# Tracing Antibody Mutations Against a Nematocida Phosphatase

Target, a dual specificity protein phosphatase from Nematocida (possibly a single domain): MEVSCRKCRGAITGAWLEHKGCSVLISEGRVAGARMEEITSGRIYCNRCNNALGRFMWQGTKCICGTWLFPYIAIHKTAVDVIEP

Starting antibody Fv: VH: EVQLVESGGGLVQPGGSLRLSCAASGFTFSNYGMTWVRQAPGKGLEWIGYISSFGDFTYYASWAKSRSTISRDTSKNTVYLQMGSLRAEDMAVYYCARLDREIGKTMDAWGQGTTVTVSS VL: AIRMTQSPSSFSASTGDRVTITCQASESIDDLLSWYQQKPGKAPKLLIYYISKLESGVPSRFSGSGSGTDFTLTISSLQPEDFATYYCAQTSFSGGLNYVFGGGTKVEIK

Structure prediction before any mutation:
Amino acid sequence: MEVSCRKCRGAITGAWLEHKGCSVLISEGRVAGARMEEITSGRIYCNRCNNALGRFMWQGTKCICGTWLFPYIAIHKTAVDVIEP
Amino acid sequence: EVQLVESGGGLVQPGGSLRLSCAASGFTFSNYGMTWVRQAPGKGLEWIGYISSFGDFTYYASWAKSRSTISRDTSKNTVYLQMGSLRAEDMAVYYCARLDREIGKTMDAWGQGTTVTVSS
Amino acid sequence: AIRMTQSPSSFSASTGDRVTITCQASESIDDLLSWYQQKPGKAPKLLIYYISKLESGVPSRFSGSGSGTDFTLTISSLQPEDFATYYCAQTSFSGGLNYVFGGGTKVEIK
């Protein structure tokens, strides 16, 4: 699965989980091509254009779809372009 | 098929240390968090700690924190547990387990365990 | 920290019996409650997650229920392969990932 920033086309590389029926892509760990603040929770930004891509919470949380995720590292599907293999 | 195989158990002296290995196969190792759980003879299950899929983060039970280290080596598909300052109460079967990627981090696959005996 | 208390600690039962095992949390928890089965000399096996959802391959005679502090594992008609020890487990993400197991319930042949 290939993911890129919708604004600048920069590559966004995560450990993508299967997370069907939700408005976010979920990564098991840090996302390359993006910046995550060194705090407990915050926002995720594109390294190239600083576009807001998503949110994270290292302690984990219950996703809006009801699934518990730890860590919670979520990229908004509307902020990226996804190419399935 | 998913397989987890623990090794490195055996007889250790009080005050000594252990280093256990858990070799993984049948799944993409780098996509999964891993955990260690132990069980003393005739006792229940006791969680030790966790390592994230990339090894970025480790978390430990409060009793294990000061003397335990969990690490992983993706090139060998292996997770490790090192524990020092061993005591009689550390005598147990030590299991590794894979954490489910999506659902509550349940332990959806377990190894067969390796036995650590602490001599008196 | 949350403590999980299982009851009974053990009991004897016959094939065909309806078996009920309870697990009580020291304070109210969300739906991150799971059940594991362990046979002598074997590793534990996941049975149920999210209180009531059966893991793939687990027979339908197993069911889970409960909320808040009180949770139940039920085996509707005990089979010979069900004589084992059962553990509940609560998963917590507060301060990072953590697990608390109940003390276990041993189901013995009568």

The site combined strand residues, including K62 and W68, with loop residues such as A15, L17, E28 and F70. Initially, the antibody's light chain gathered around K62, W68 and F70, while its heavy chain mainly met the loops.

Antibody residues carry H: (heavy) or L: (light), target residues have no prefix, and numbering is sequential along each chain. Every structure and outcome here came from computer prediction, not from an experiment. Each mutant was built on the running best and compared with it.

## H:M107I

Computed binding went up with H:M107I, which was carried forward. Neither side chain at this CDR-H3 position touched the target steadily, but H:R101 gained packing against E28, and H:E102 against L17. The branched isoleucine may have helped indirectly by repositioning the loop.

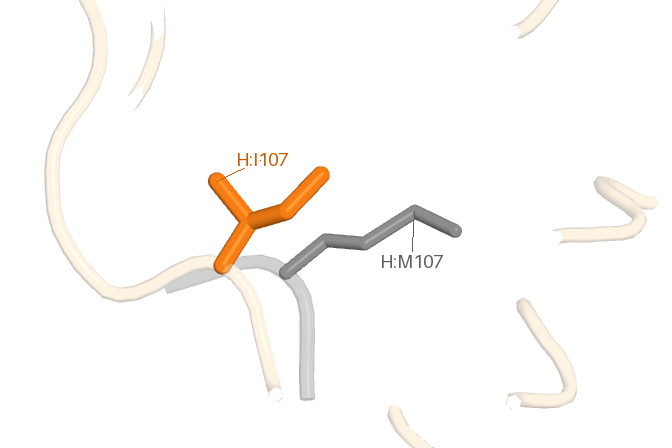
H:M107I is shown with the old side chain gray and the new one orange; target residues, blue in close-ups, are too distant to appear. Throughout, dashed lines are the polar contacts of just the one model drawn; the discussion ignores those that don't recur across predictions.

## H:R101Q, L:D30S and L:D31I

Combining H:R101Q, L:D30S and L:D31I sent computed binding sharply down. H:R101 had hydrogen-bonded to the A15 and I26 backbones, and both CDR-L1 aspartates had formed salt bridges with K62. The mutant had no reliable pose, perhaps because contacts on both chains were disturbed at once.

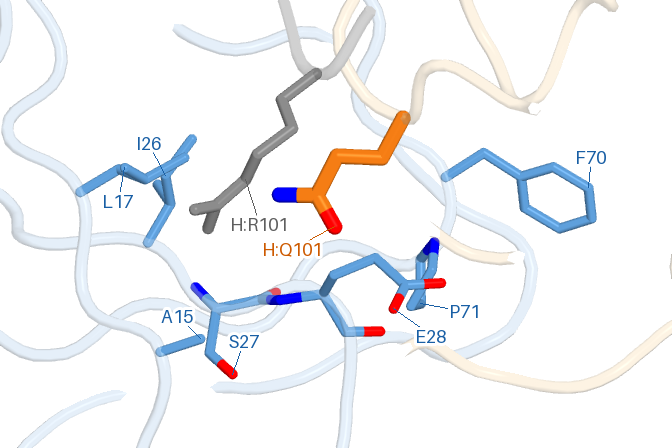
H:R101Q appears with target residues including A15, L17, I26 and E28.

## H:E102Q

H:E102Q underperformed in silico. Glutamine kept the CDR-H3 packing against L17 but lost glutamate's hydrogen bond to H19. That bond probably mattered in this pose, since a new contact between H:Y50 and F70 did not compensate.

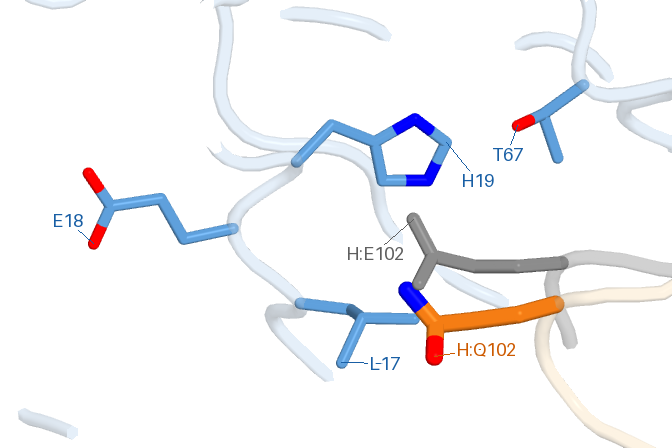
H:E102Q appears with L17, E18, H19 and T67.

## H:D56E and L:L97N

With H:D56E and L:L97N, computed binding fell. H:D56 in CDR-H2 had hydrogen-bonded to the R30 backbone, and L:L97 in CDR-L3 had packed against F70. Polar asparagine was plausibly a poorer partner for that ring, but the mutant's pose was too uncertain to tell.

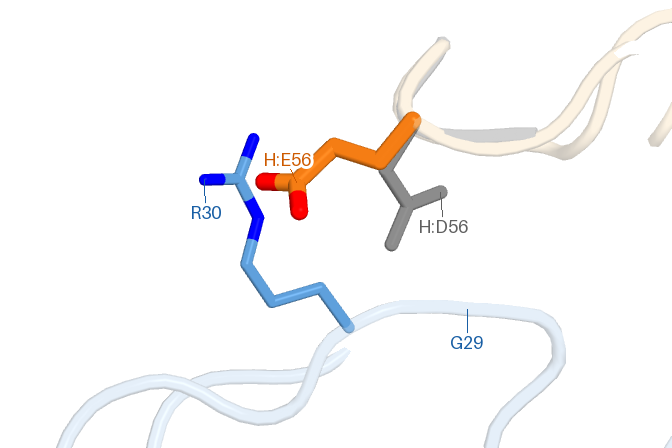
H:D56E, laid onto the earlier design's pose, appears with G29 and R30.

## H:S30K, H:Y50F and H:S53G

The mutant carrying H:S30K, H:Y50F and H:S53G underperformed in silico and lacked a dependable pose. H:S30 had only grazed A15, H:Y50 had no steady contact, and H:S53 had rested against E28. Glycine may have loosened CDR-H2, though no single mutation could be blamed.

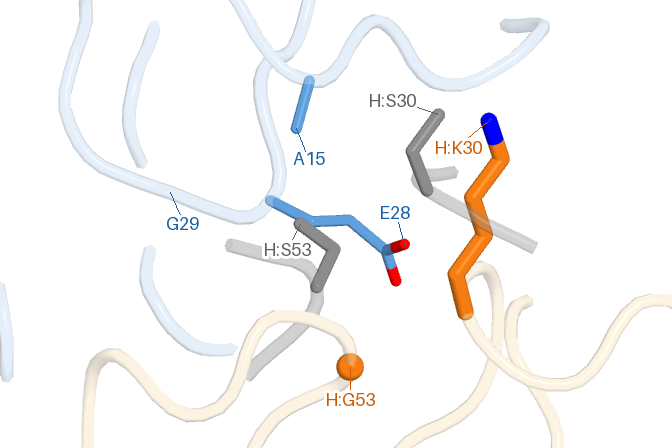
H:S53G and H:S30K appear with A15, E28 and G29.

## H:Y50H, H:S53Y and L:Y50I

Computed binding dropped with H:Y50H, H:S53Y and L:Y50I, and the pose became uncertain. L:Y50 in CDR-L2 had packed against W68 and hydrogen-bonded to its backbone. Isoleucine offered neither ring nor hydroxyl, a possible cost alongside the two CDR-H2 changes.

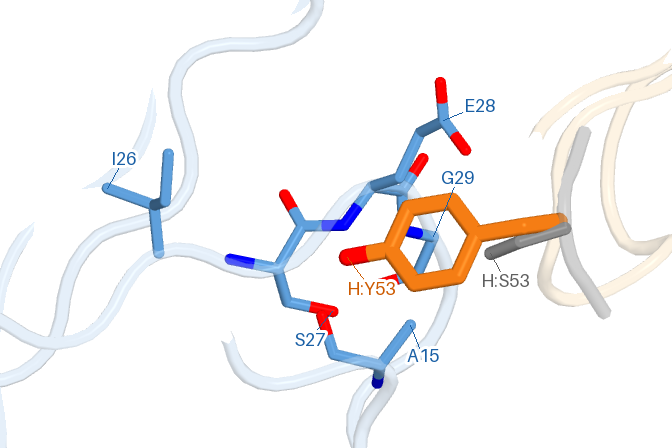
H:S53Y, laid onto the earlier design's pose, appears with A15 and I26 through G29.

## H:N31H and H:Y50H

H:N31H with H:Y50H underperformed by a wide margin in silico, yielding no trustworthy pose. H:N31 in CDR-H1 had merely brushed A15 and E28, and H:Y50 had no steady partner, so the contacts did not explain the loss.

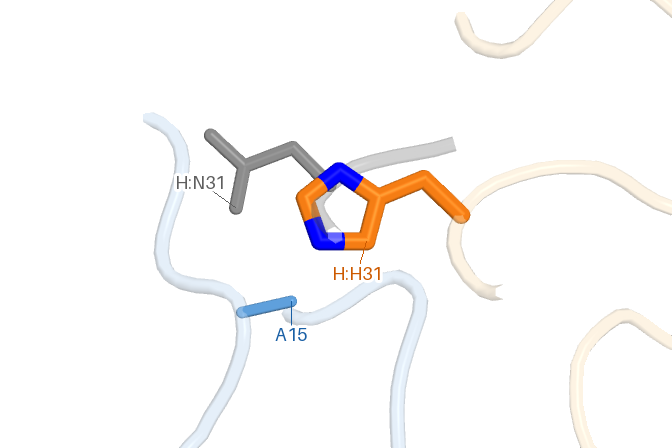
H:N31H appears with A15.

## H:D56Y, H:K105Y and L:D30Y

H:D56Y, H:K105Y and L:D30Y together outperformed the running best in silico, and all were kept. The pose shifted. H:Y56 left R30 to pack against A15 and E28. H:Y105 gave up lysine's salt bridge with E28, retained its F70 packing and backbone hydrogen bond, and added W68 and L69. L:Y30 stayed against W68 without the K62 salt bridge.

E28 now took hydrogen bonds from H:S52 and the backbones of H:S53 and H:Y56. These bonds and the broader aromatic packing apparently outweighed the losses, which also included the contact between H:F57 and W58.

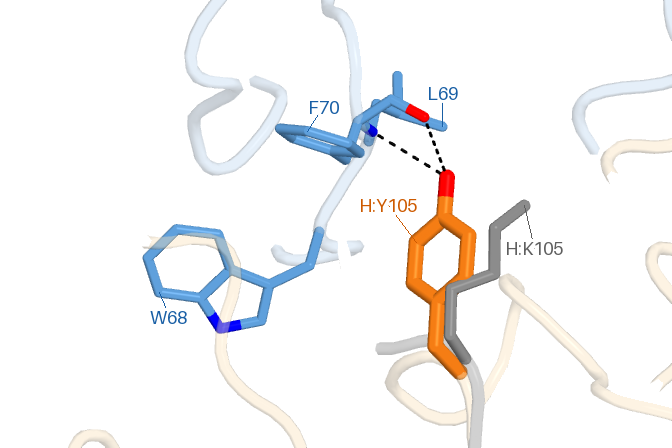
H:K105Y appears with W68, L69 and F70, with the old binder laid onto the new pose.

## H:L99T

Computed binding rose with H:L99T, making it the new running best. Neither residue at this CDR-H3 position had a steady target contact. Elsewhere, H:F54 lost its W16 packing and L:Y50 its bond to the W68 backbone, so the contacts left the gain unexplained.

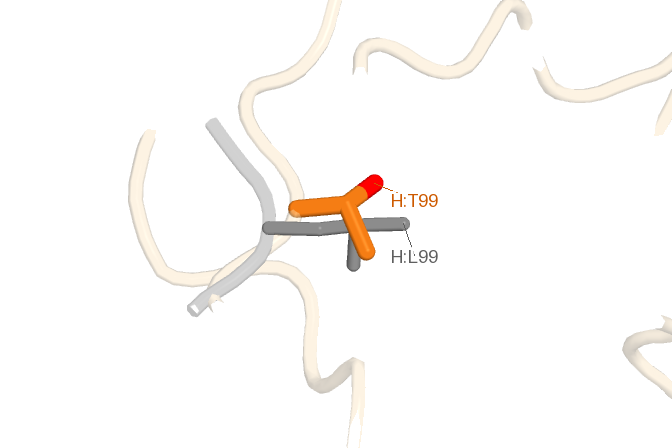
H:L99T is shown with no target residue close enough to draw.

## H:Y56D, H:F57I and H:R101V

A steep fall in computed binding followed H:Y56D, H:F57I and H:R101V. The two rings had covered A15, E28, G29 and P71, while H:R101 had reached L17, L69 and the E18 backbone. No convincing pose emerged. All three replacements were smaller, and the aspartate may also have repelled E28.

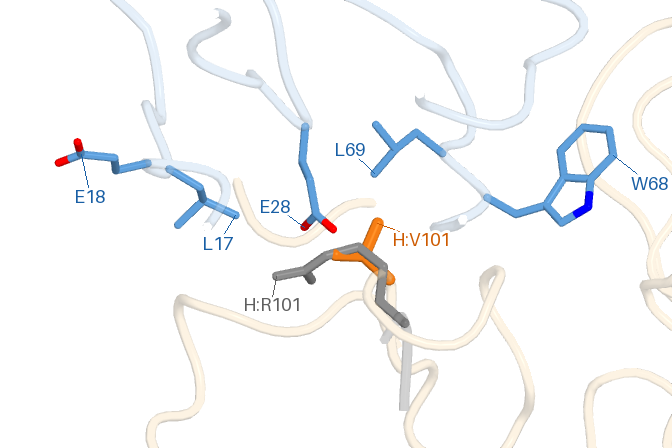
H:R101V appears with L17, E18, E28, W68 and L69.

## H:F54L

H:F54L alone underperformed badly in silico. Leucine still met A15 and E28, but this CDR-H2 position lost its L17 packing and its backbone hydrogen bond to E28. H:R101 also let go of L17 and E18. Hydrophobicity alone seemed insufficient, and the ring's size and shape probably supported neighboring contacts.

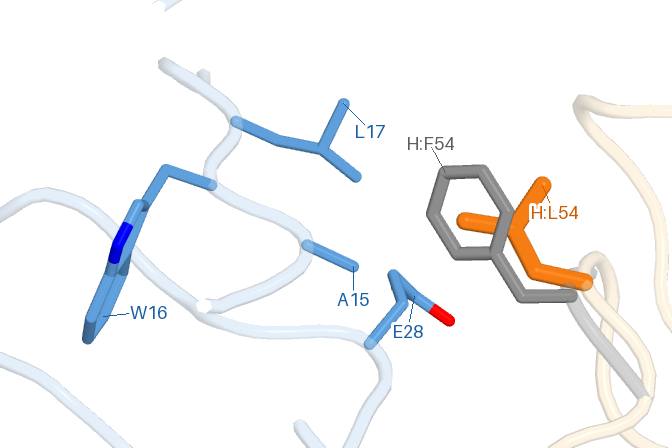
H:F54L appears with A15, W16, L17 and E28.

## L:G96L

L:G96L lowered computed binding. Both residues only skimmed F70, so the added bulk bought no real packing. CDR-L3 may have needed glycine's backbone freedom, although the contacts could not show this.

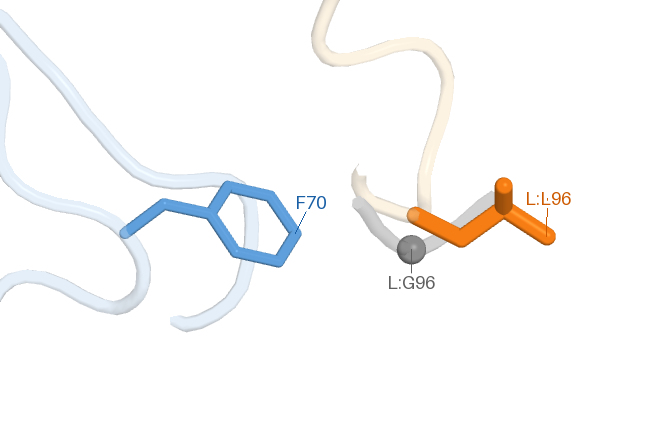
L:G96L appears with F70.

## H:Y105K

The reversion H:Y105K drove computed binding far down. Lysine still packed against F70, but lost L69 and the hydrogen bond to the F70 backbone, and its former E28 salt bridge did not return. This isolated one of the three tyrosines introduced together, suggesting that a ring suited this hydrophobic patch better than a flexible, charged chain.

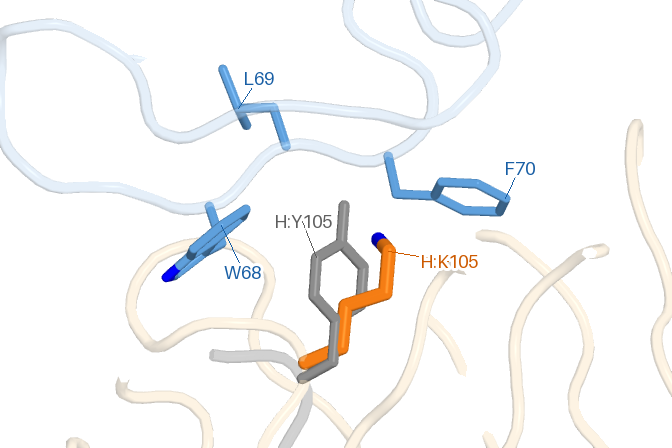
H:Y105K appears with W68, L69 and F70.

## H:Y56F and L:D31F

Pairing H:Y56F with L:D31F made the design underperform severely in silico, with no credible pose. Position H:56 kept a ring and shed only a hydroxyl, whereas L:D31F removed the group that bonded to both K62 and W68. The latter was the likelier cause, but it was not tested alone.

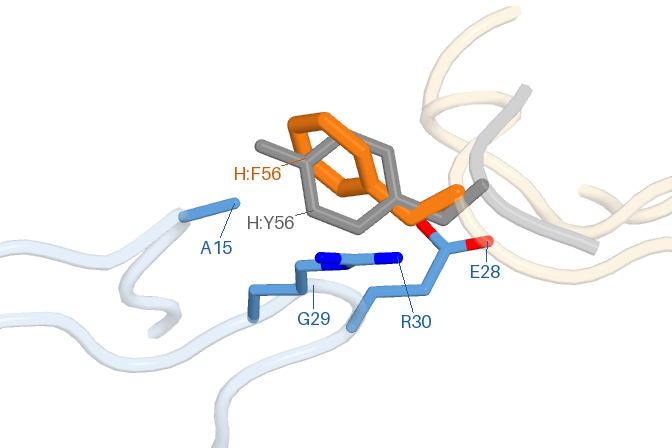
H:Y56F appears with A15, E28, G29 and R30.

## H:S53Y, H:R101N and L:G96H

Computed binding went down heavily with H:S53Y, H:R101N and L:G96H. H:Y53 added packing on L17 and E28 and hydrogen bonds to the A15 and E28 backbones. However, the shorter H:N101 lost the E18 backbone bond and only grazed L17 and L69, while L:H96, like glycine, hardly reached F70. New contacts in one loop apparently could not offset the changes elsewhere.

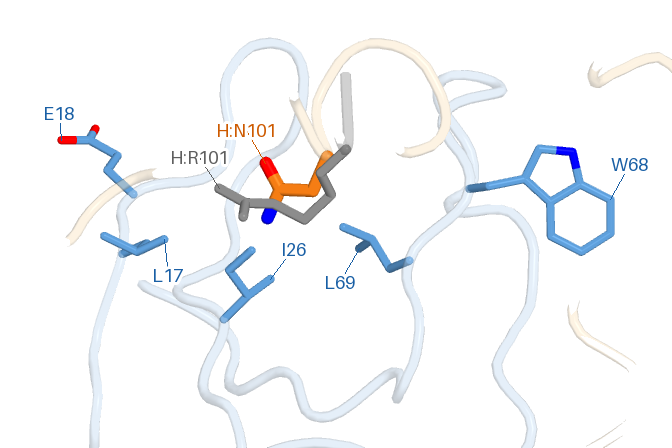
H:R101N appears with L17, E18, I26, W68 and L69.

## H:R101Y and H:E102S

The H:R101Y and H:E102S mutant outperformed the running best in silico and replaced it. Tyrosine preserved arginine's L17 packing and E18 backbone bond, though not its L69 contact. H:E102 had by now lost its H19 bond and only brushed the target, so serine had little to forfeit. H:F54 also regained W16. The ring's rigidity or the removal of an acid near E18 may have helped, but the two were not separated.

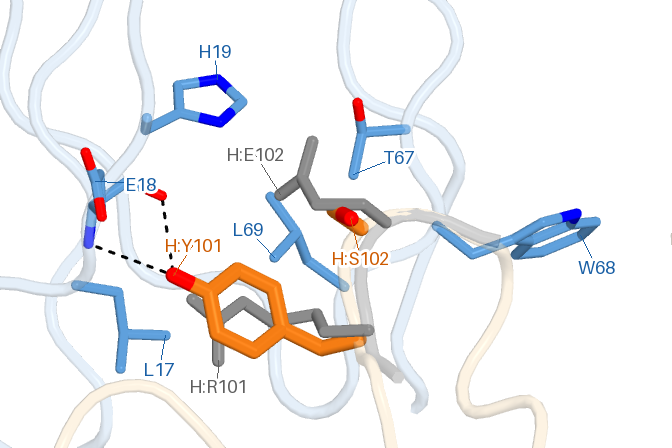
H:R101Y and H:E102S appear with target residues including L17, E18, H19 and T67.

## H:Y105N, L:D31E and L:F93T

H:Y105N, L:D31E and L:F93T cut computed binding substantially. H:N105 lost the L69 packing and F70 backbone bond, barely reaching F70. L:E31 kept the K62 salt bridge but lost the W68 hydrogen bond, and L:T93 held F70 while losing W68. Together they probably stripped too much from the aromatic patch.

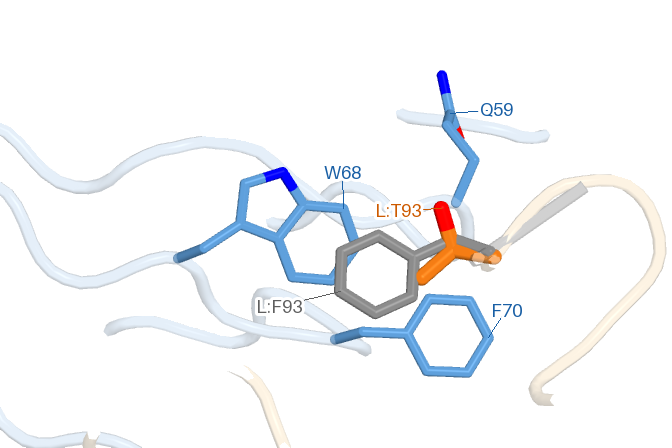
L:F93T appears with Q59, W68 and F70.

## The resulting design

The best design overall carried H:D56Y, H:L99T, H:R101Y, H:E102S, H:K105Y, H:M107I and L:D30Y. It far outperformed the starting antibody in silico, and its interface was predicted with confidence.

Final sequence: VH: EVQLVESGGGLVQPGGSLRLSCAASGFTFSNYGMTWVRQAPGKGLEWIGYISSFGYFTYYASWAKSRSTISRDTSKNTVYLQMGSLRAEDMAVYYCARTDYSIGYTIDAWGQGTTVTVSS VL: AIRMTQSPSSFSASTGDRVTITCQASESIYDLLSWYQQKPGKAPKLLIYYISKLESGVPSRFSGSGSGTDFTLTISSLQPEDFATYYCAQTSFSGGLNYVFGGGTKVEIK

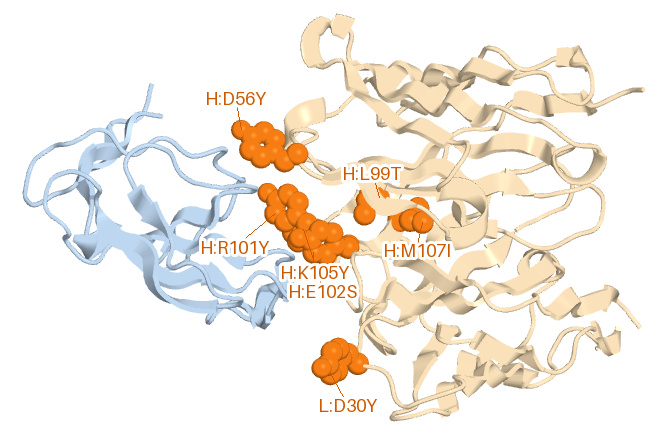
The final complex shows the target in pale blue, the binder in pale orange, and side chains changed from the start as orange spheres.

## What this target wants from a binder

The predictions favored broad hydrophobic coverage of W68, L69 and F70, supplied by rings at H:Y59, H:Y105, L:Y30, L:Y50 and L:F93 and by leucines L:L32 and L:L97. On the loops, they favored H:F54 and H:Y56 over A15, H:F57 against W58 and P71, and a large residue at H:101 able to reach both L17 and the E18 backbone. Single mutations gave the clearest support to H:F54 and H:Y105.

Polar contacts accompanied this packing. E28 was held by H:S52 and the backbone of H:53 through H:56, while the short acid L:D31 engaged both K62 and W68.

The predictions argued against leucine at H:54, lysine at H:105 and bulk at L:G96. Mutants that changed L:D31, H:Y50 or H:S53 also lost computed binding, though always alongside other mutations. Away from the contact surface, threonine at H:99 and isoleucine at H:107 were favored, so positions that make no steady contact with the target deserve testing too.